Biochemist: The target is the 5'(3')-deoxyribonucleotidase of Bacillus phage SPbeta: MKKVIAIDMDQVLADLLSDWVAYINTYDDPFLKEKDILCWDIKKYTNTNNNVYRHLDYDLFRNLNVIEGSQRVTKELMKKYEVYVVTTATNHPDSLKAKLEWLTEYFPFIPHSNVVLCGNKNIIKADIMIDDGIHNLESFEGMKILFDAPHNRNENRFIRVMNWEEIERKLL

The starting design is a 68-residue minibinder: SIDDELDELEEEIVRLMKELLKKGEEAKLRQAFKQYKEIRKRRAGAPKEDIRREFEELIREIEELINQ

The predicted pose of the binder on its target:
Amino acid sequence: MKKVIAIDMDQVLADLLSDWVAYINTYDDPFLKEKDILCWDIKKYTNTNNNVYRHLDYDLFRNLNVIEGSQRVTKELMKKYEVYVVTTATNHPDSLKAKLEWLTEYFPFIPHSNVVLCGNKNIIKADIMIDDGIHNLESFEGMKILFDAPHNRNENRFIRVMNWEEIERKLL
Amino acid sequence: SIDDELDELEEEIVRLMKELLKKGEEAKLRQAFKQYKEIRKRRAGAPKEDIRREFEELIREIEELINQ
């Protein structure tokens, strides 16, 4: 029986932060650099009264860039593991359709039955979790792999990977 | 450094796009933003001189859009 891997979408497969910062810098009055955002509460780093979360809509999620190496390595992981994509989407209802379409386009080899759209990941049972979110790894019972991102860079409690090449070396 | 130059070019592109926004030029803004995003997608992997040239060309294009 193959071990199960739960893989996060945002900032692991899809580059959310780059596009979100570009929208904020265009439509709001802060000028943010990605590297300076040290936690997911991006509002702490803005100087605007605008709702910066309004940018998290269908168009943004549908057009996210694929993180380098993710397609190739995920496809290889599927030969050895049962791979599920687990992502939070309930806070942004327009993201649900966009995420499924995005995954169909860029990860067509992942069956839709292996995509989990949820509000809270703490009920997810798997052997390995690859996630950029500290809260998701803290509540997970299994092998925890922290995917490097600006907002988790000060975290030292978990196995850190810098990119998909390091995942390949560690799991394949 | 060339990375600092690229950062400055991105800041100028953003400034010009904000000018389109202030003028209510939504179609021109969408056009400029789409082009900006495509260049930025390649910034990490393409030769930096190519990215610089593409950003500079986009600046000129947005300036033309502002003046139409």

Where do they meet?

Structural biologist: Mainly along the target helix running through S18 to Y27, and nearby loops. Binder helix 1 lies against target T26, Y27, D29 and F31, while helix 2 reaches from target Y27 to D19 and N65. All structures and outcomes here are computed predictions, untested by experiment.

Biochemist: What does F33R do in the first round?

Structural biologist: It makes binding more likely, by the model, and gives us the current lead. On helix 2, phenylalanine rests against target A22, Y23 and T26. Arginine keeps the Y23 contact and hydrogen bonds to T26, so its long stem and polar tip may suit this partly polar surface.

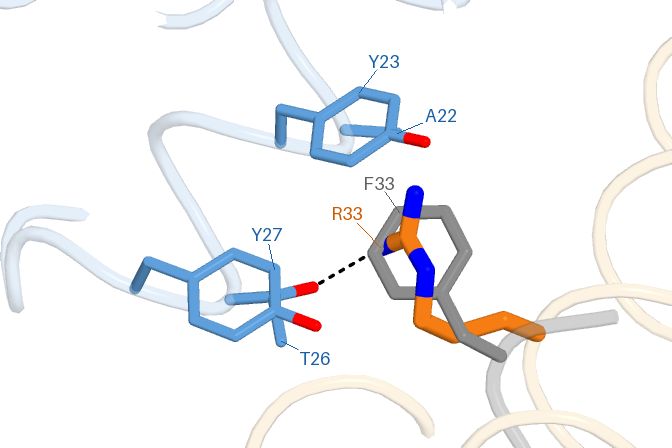
F33R near target A22, Y23, T26 and Y27, with the old side chain gray, the new one orange and target residues blue. Each close-up shows one of several predicted models, with close polar atoms joined by dashes; the text counts only contacts that most of the models share.

Biochemist: What about K18R with R33W?

Structural biologist: The predicted chance of binding is about the same, so neither is kept. Binder R18 preserves lysine's salt bridge to target D29, and tryptophan covers target A22, Y23, T26 and Y27. Binder D7, however, loses its salt bridges to target K33 and K35, possibly offsetting any gain.

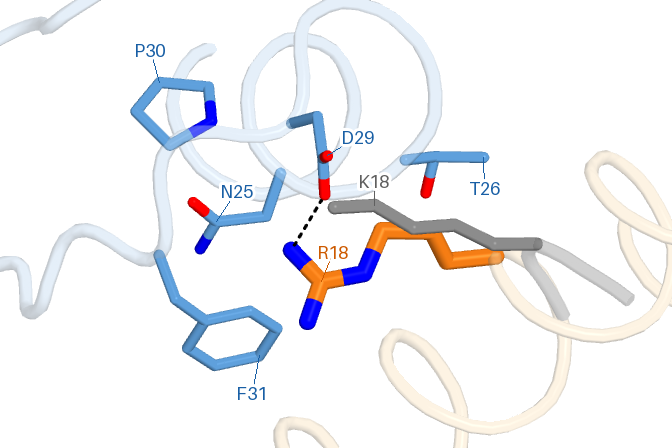
K18R beside target T26, D29 and F31.

Biochemist: And E19Q?

Structural biologist: The model finds binding about as likely as before, and the current lead stays. This helix 1 position makes no lasting target contact with either side chain, which may be why its charge matters little.

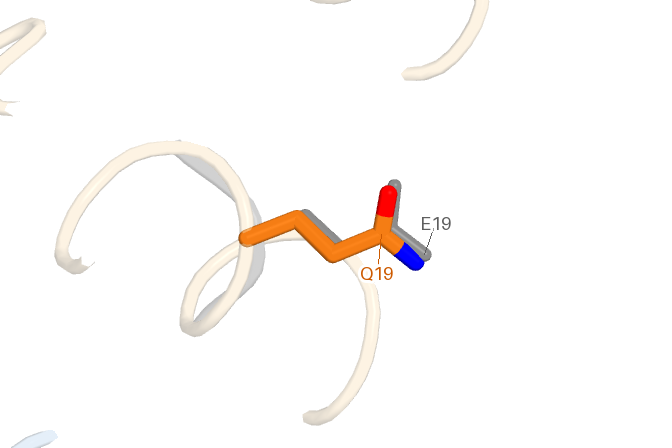
E19Q, with no target residue near enough to draw.

Biochemist: How do E11K and K18N fare?

Structural biologist: That design is far less likely to bind, by the model, and has no reliable placement. In the current lead, E11 lies against target F31 and K18 pairs with target D29. Asparagine cannot make that salt bridge, though the charge reversal at binder position 11 could also be responsible.

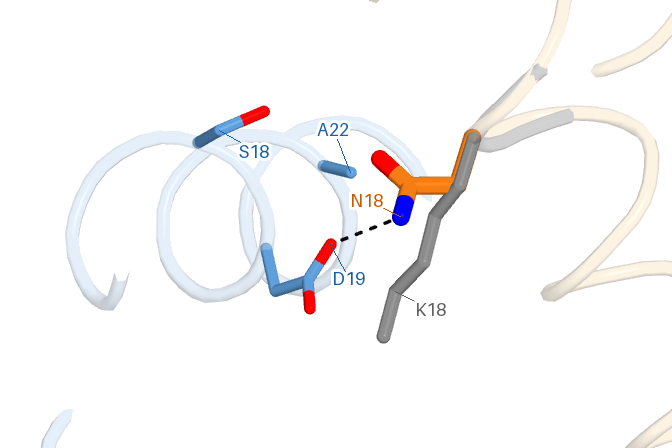
K18N with target S18, D19 and A22, the old binder overlaid on the new pose.

Biochemist: What happens with K41R?

Structural biologist: Binding becomes less likely in the prediction. The lysine, on helix 2, sits against target N65, whereas the arginine design cannot be placed with confidence. Both are positive, so side-chain shape may matter here.

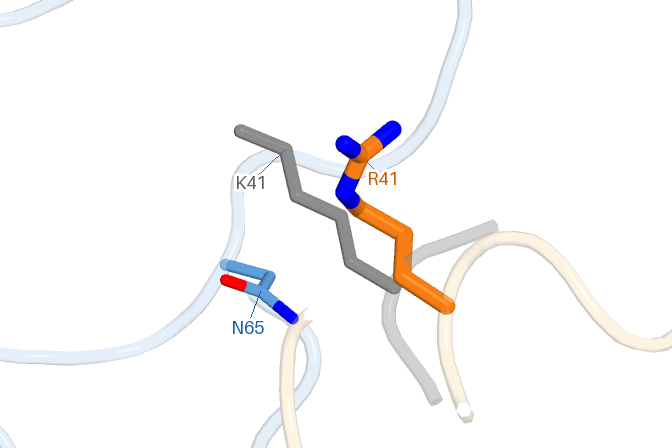
K41R beside target N65.

Biochemist: And M17L together with R33F?

Structural biologist: By the model, this pair is less likely to bind. Leucine sits more snugly on target T26 than methionine does, but phenylalanine gives up arginine's hydrogen bond to that threonine. This agrees with the first round, although leucine's share is unknown.

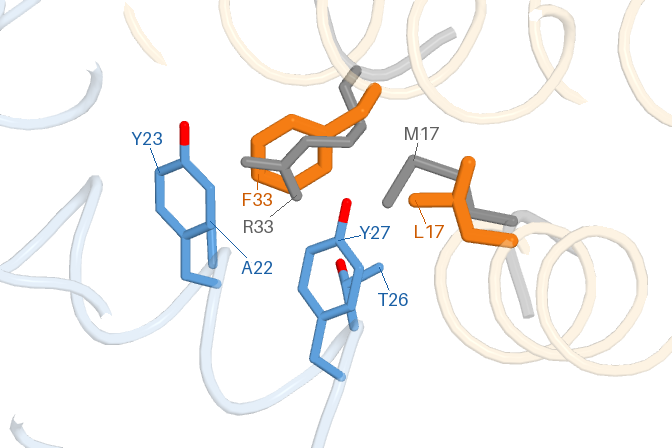
R33F and M17L near target A22, Y23, T26 and Y27.

Biochemist: What comes of E10V and L21G?

Structural biologist: Predicted binding is much less likely, with no dependable pose. Binder E10 only grazes target F31, while L21 rests on target Y27. Glycine removes that hydrophobic contact and can loosen a helix, making it the likelier culprit.

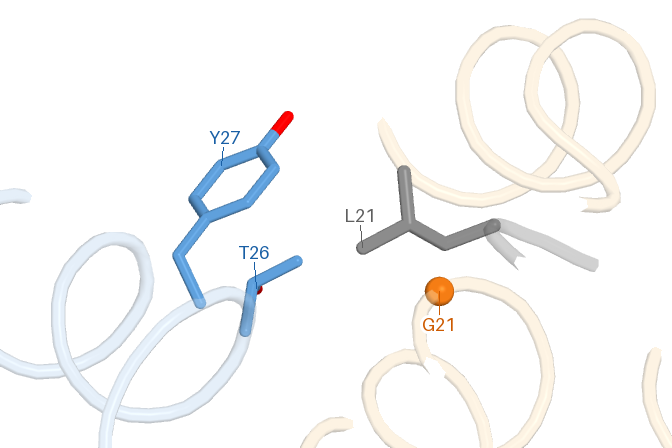
L21G beside target T26 and Y27.

Biochemist: Suppose the substitutions are L29D, Y36F and E56R?

Structural biologist: The modelled chance of binding drops sharply, and the pose is uncertain. In the current lead, L29 covers target T26 and Y27, Y36 brushes target A22, and E56 on helix 3 has no steady partner. Putting a carboxylate against an aromatic ring is plausibly costly, but the three effects cannot be separated.

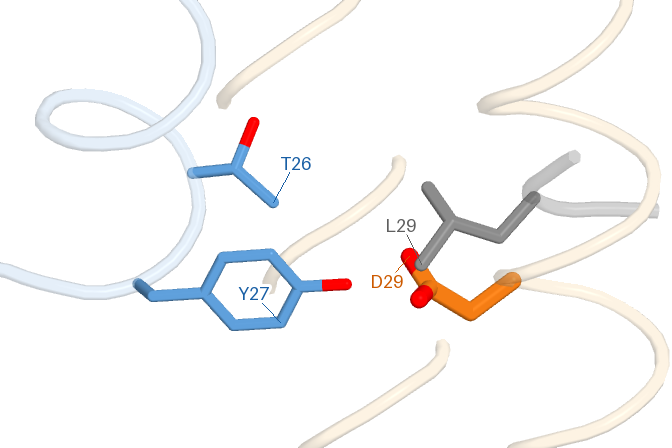
L29D beside target T26 and Y27.

Biochemist: How about D7Q with L29V?

Structural biologist: The model rates it less likely to bind. Glutamine loses the aspartate's salt bridges to target K33 and K35, and the shorter valine scarcely reaches target T26 and Y27. Binder R40 also trades target D19 for D15. Any of these could contribute.

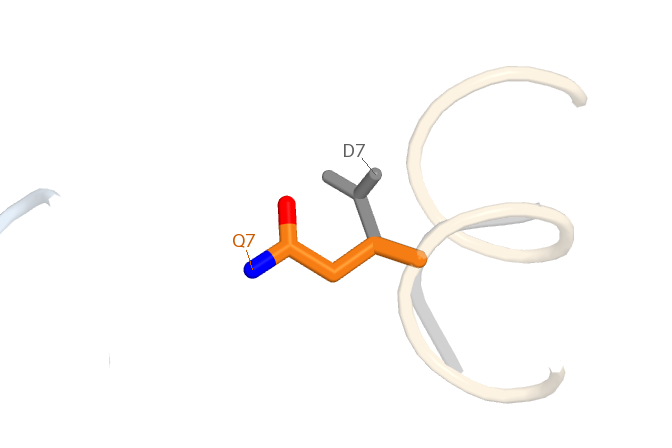
D7Q, with the old binder overlaid on the new pose and no target residue close enough to draw.

Biochemist: What does the round with E10L, E11F and R40S show?

Structural biologist: A design far less likely to bind, which the model cannot place reliably. Serine cannot reproduce binder R40's salt bridge to target D19 and is probably too short for its hydrogen bonds to target S18. The two hydrophobic replacements near target F31 may share the blame.

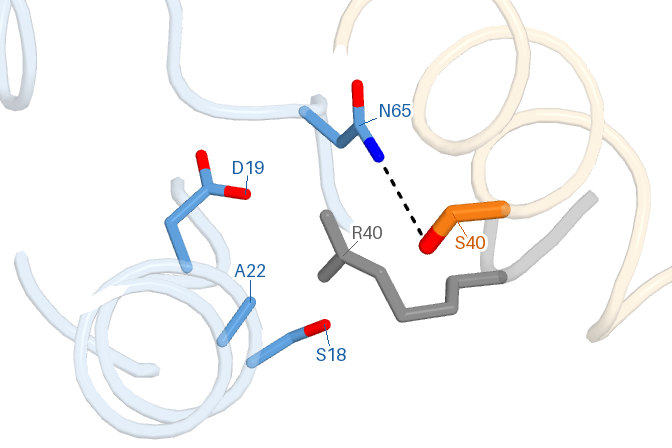
R40S near target S18, D19, A22 and N65.

Biochemist: And E10Y plus K41H?

Structural biologist: Binding is predicted to be less likely, so the current lead still carries only F33R. Tyrosine lies on target F31 and hydrogen bonds to N25, and histidine keeps lysine's contact with target N65. Yet binder L29 leaves target Y27, and binder R40 swaps target D19 for E34, perhaps outweighing the additions.

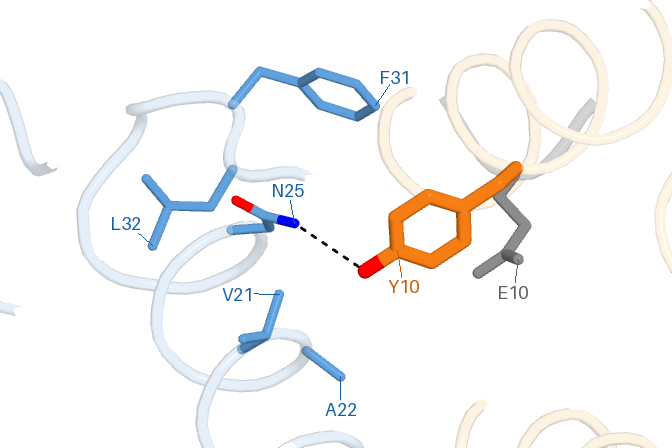
E10Y near target N25 and F31.

Biochemist: What about K18R with A44K?

Structural biologist: This design is far more likely to bind, by the model, and becomes the current lead. Arginine keeps the salt bridge to target D29 and adds hydrogen bonds to the target backbone at N25, T26 and D28. On helix 2, where alanine has no steady contact, lysine reaches target D15 and E34. Both seem suited to an oxygen-rich surface.

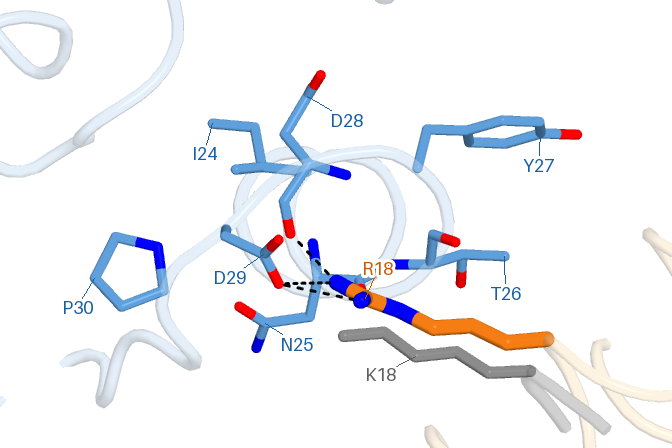
K18R beside target N25, T26, D28 and D29.

Biochemist: From there, what do R18K, R33F and E38A do?

Structural biologist: They leave the modelled likelihood of binding about level, and none is adopted. Lysine retains the bonds to target D28 and D29, phenylalanine replaces a hydrogen bond to target T26 with packing, and binder position 38 has no steady contact either way. This hints that binder K44 supplies much of the preceding gain, and that arginine's advantage at binder position 33 depends on context.

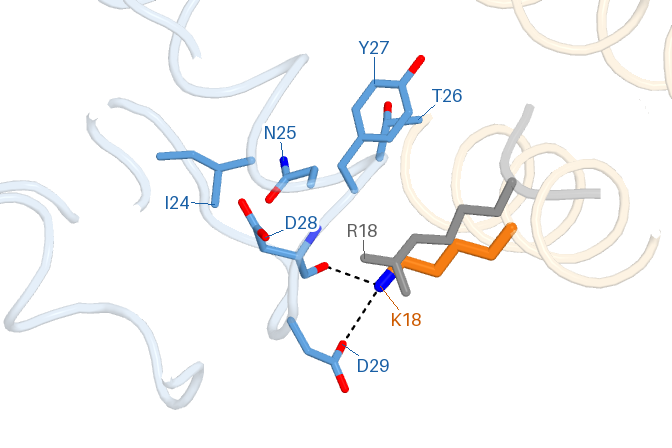
R18K beside target N25, T26, D28 and D29.

Biochemist: How does the design respond to L29F, K37N and E56Q?

Structural biologist: Its predicted chance of binding rises, and all three enter the current lead. Phenylalanine lies against target T26 and Y27, where leucine by now only skims Y27. Asparagine gives up lysine's contacts with target D19, N63 and N65, while binder position 56 stays unengaged. Binder R33 shifts its hydrogen bond from target T26 to Y27. Fuller packing may explain the gain, but no substitution is isolated.

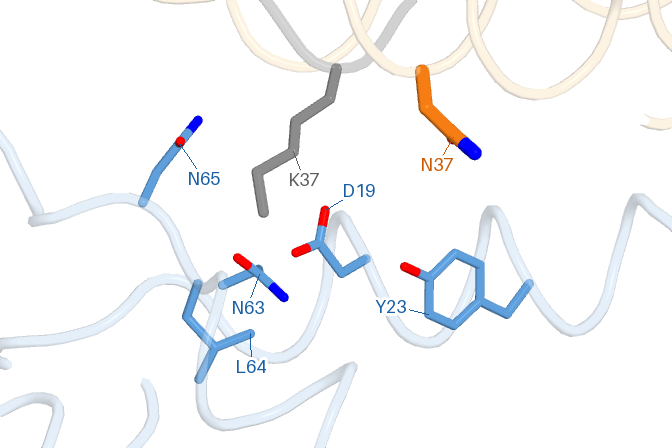
K37N near target D19, Y23, N63 and N65.

Biochemist: And R18K, L21V and K44A?

Structural biologist: The model makes binding much less likely and finds no trustworthy pose. Alanine cannot pair with target D15 and E34, and the other substitutions shorten two side chains that rest on target Y27. Both ends of the interface probably suffer.

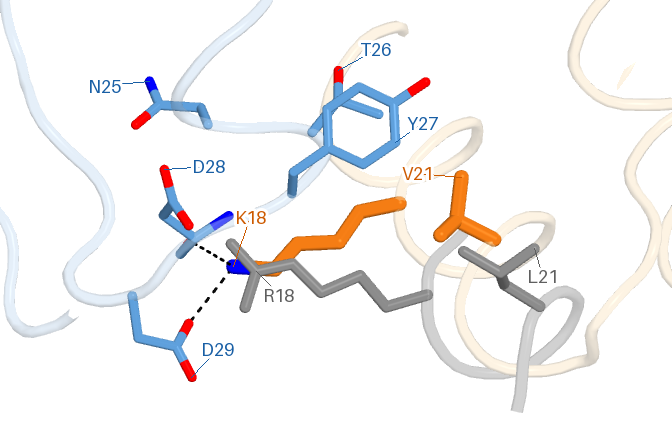
R18K and L21V near target T26, Y27 and D29.

Biochemist: What about R18H with K41Y?

Structural biologist: Far less likely to bind, by the model, with the placement unresolved. In the current lead, K41 pairs with target D19 and hydrogen bonds to N63 and N65, while R18 grips the target from N25 to D29. Tyrosine is neutral and histidine mostly so, which probably forfeits both salt bridges.

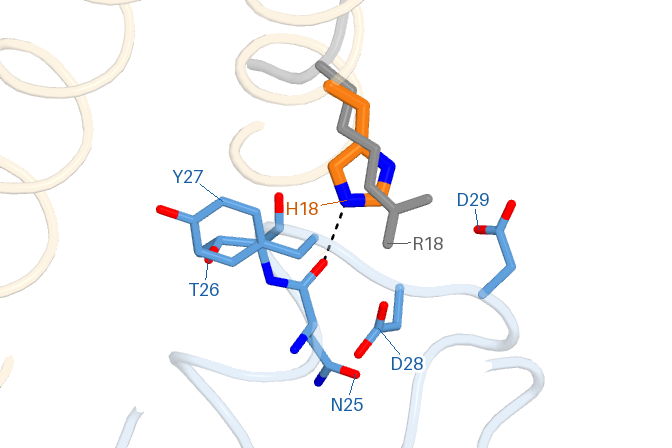
R18H beside target N25, T26, D28 and D29.

Biochemist: What follows from R18K, R33N and K44A?

Structural biologist: A lower predicted chance of binding. Lysine still pairs with target D29, but asparagine loses the hydrogen bond to target Y27, and alanine loses target D15 and E34. New salt bridges from binder D4 and E8 to target K35 and K33 apparently fail to compensate.

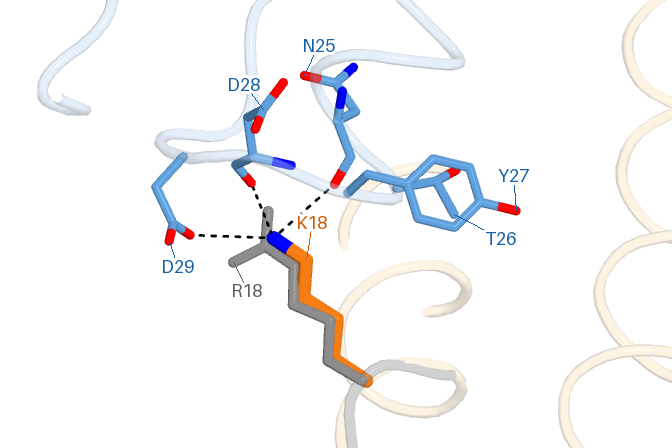
R18K near target N25, Y27, D28 and D29.

Biochemist: And F29D, N37K and K44R?

Structural biologist: Binding is far less likely in the model, and the pose shifts. Aspartate loses phenylalanine's packing on target T26 and Y27, and arginine holds target E34 but not D15. Binder K37 regains target D19, while binder R40 loses it. As with L29D, a negative charge beside target Y27 is a reasonable suspect.

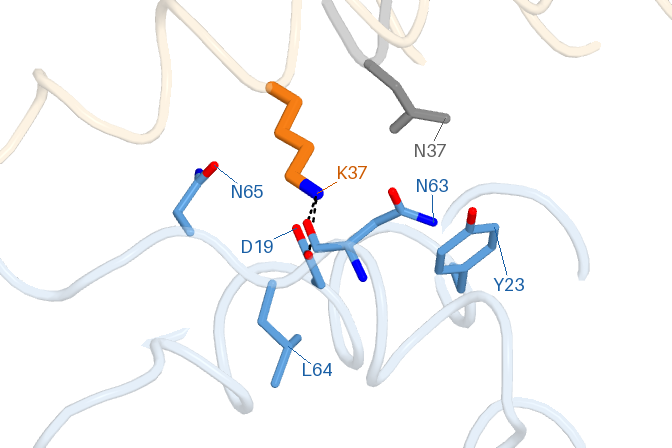
N37K near target D19, Y23, N63 and N65.

Biochemist: Which design comes out best overall?

Structural biologist: The one carrying K18R, L29F, F33R, K37N, A44K and E56Q. By the model, it is far more likely to bind than the starting design, and its interface is confidently predicted: SIDDELDELEEEIVRLMRELLKKGEEAKFRQARKQYNEIRKRRKGAPKEDIRREFQELIREIEELINQ

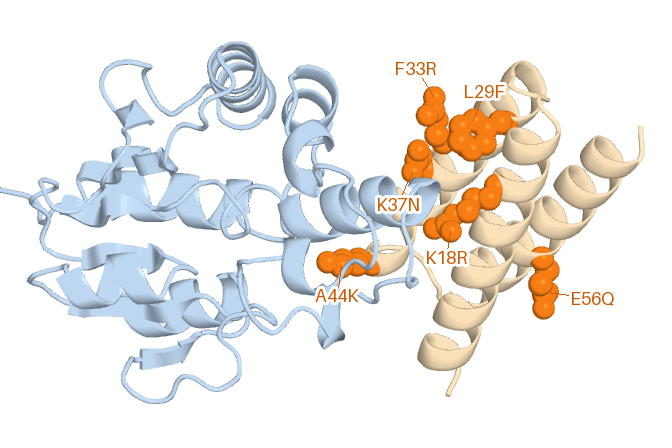
The whole final complex, with the target pale blue, the binder pale orange and side chains that differ from the start as orange spheres.

Biochemist: So what does this target want from a binder?

Structural biologist: The predictions favor hydrophobic packing around target T26 and Y27, with positive side chains facing the target's acidic residues. Binder L21 and F29 supply the packing, and R33 adds a hydrogen bond to target Y27. On helix 1, arginine or lysine at position 18 meets target D29 and the neighboring backbone, while binder E11 and V14 cover target F31. On helix 2, R40 and K41 engage target D19, and K44 bridges target D15 and E34.

They disfavor small side chains at binder positions 21 and 29, aspartate at 29, and loss of positive charge at 18, 40, 41 or 44, though that evidence comes from combined substitutions. Charge alone seems insufficient, since even arginine in place of binder K41 lowers the predicted chance of binding.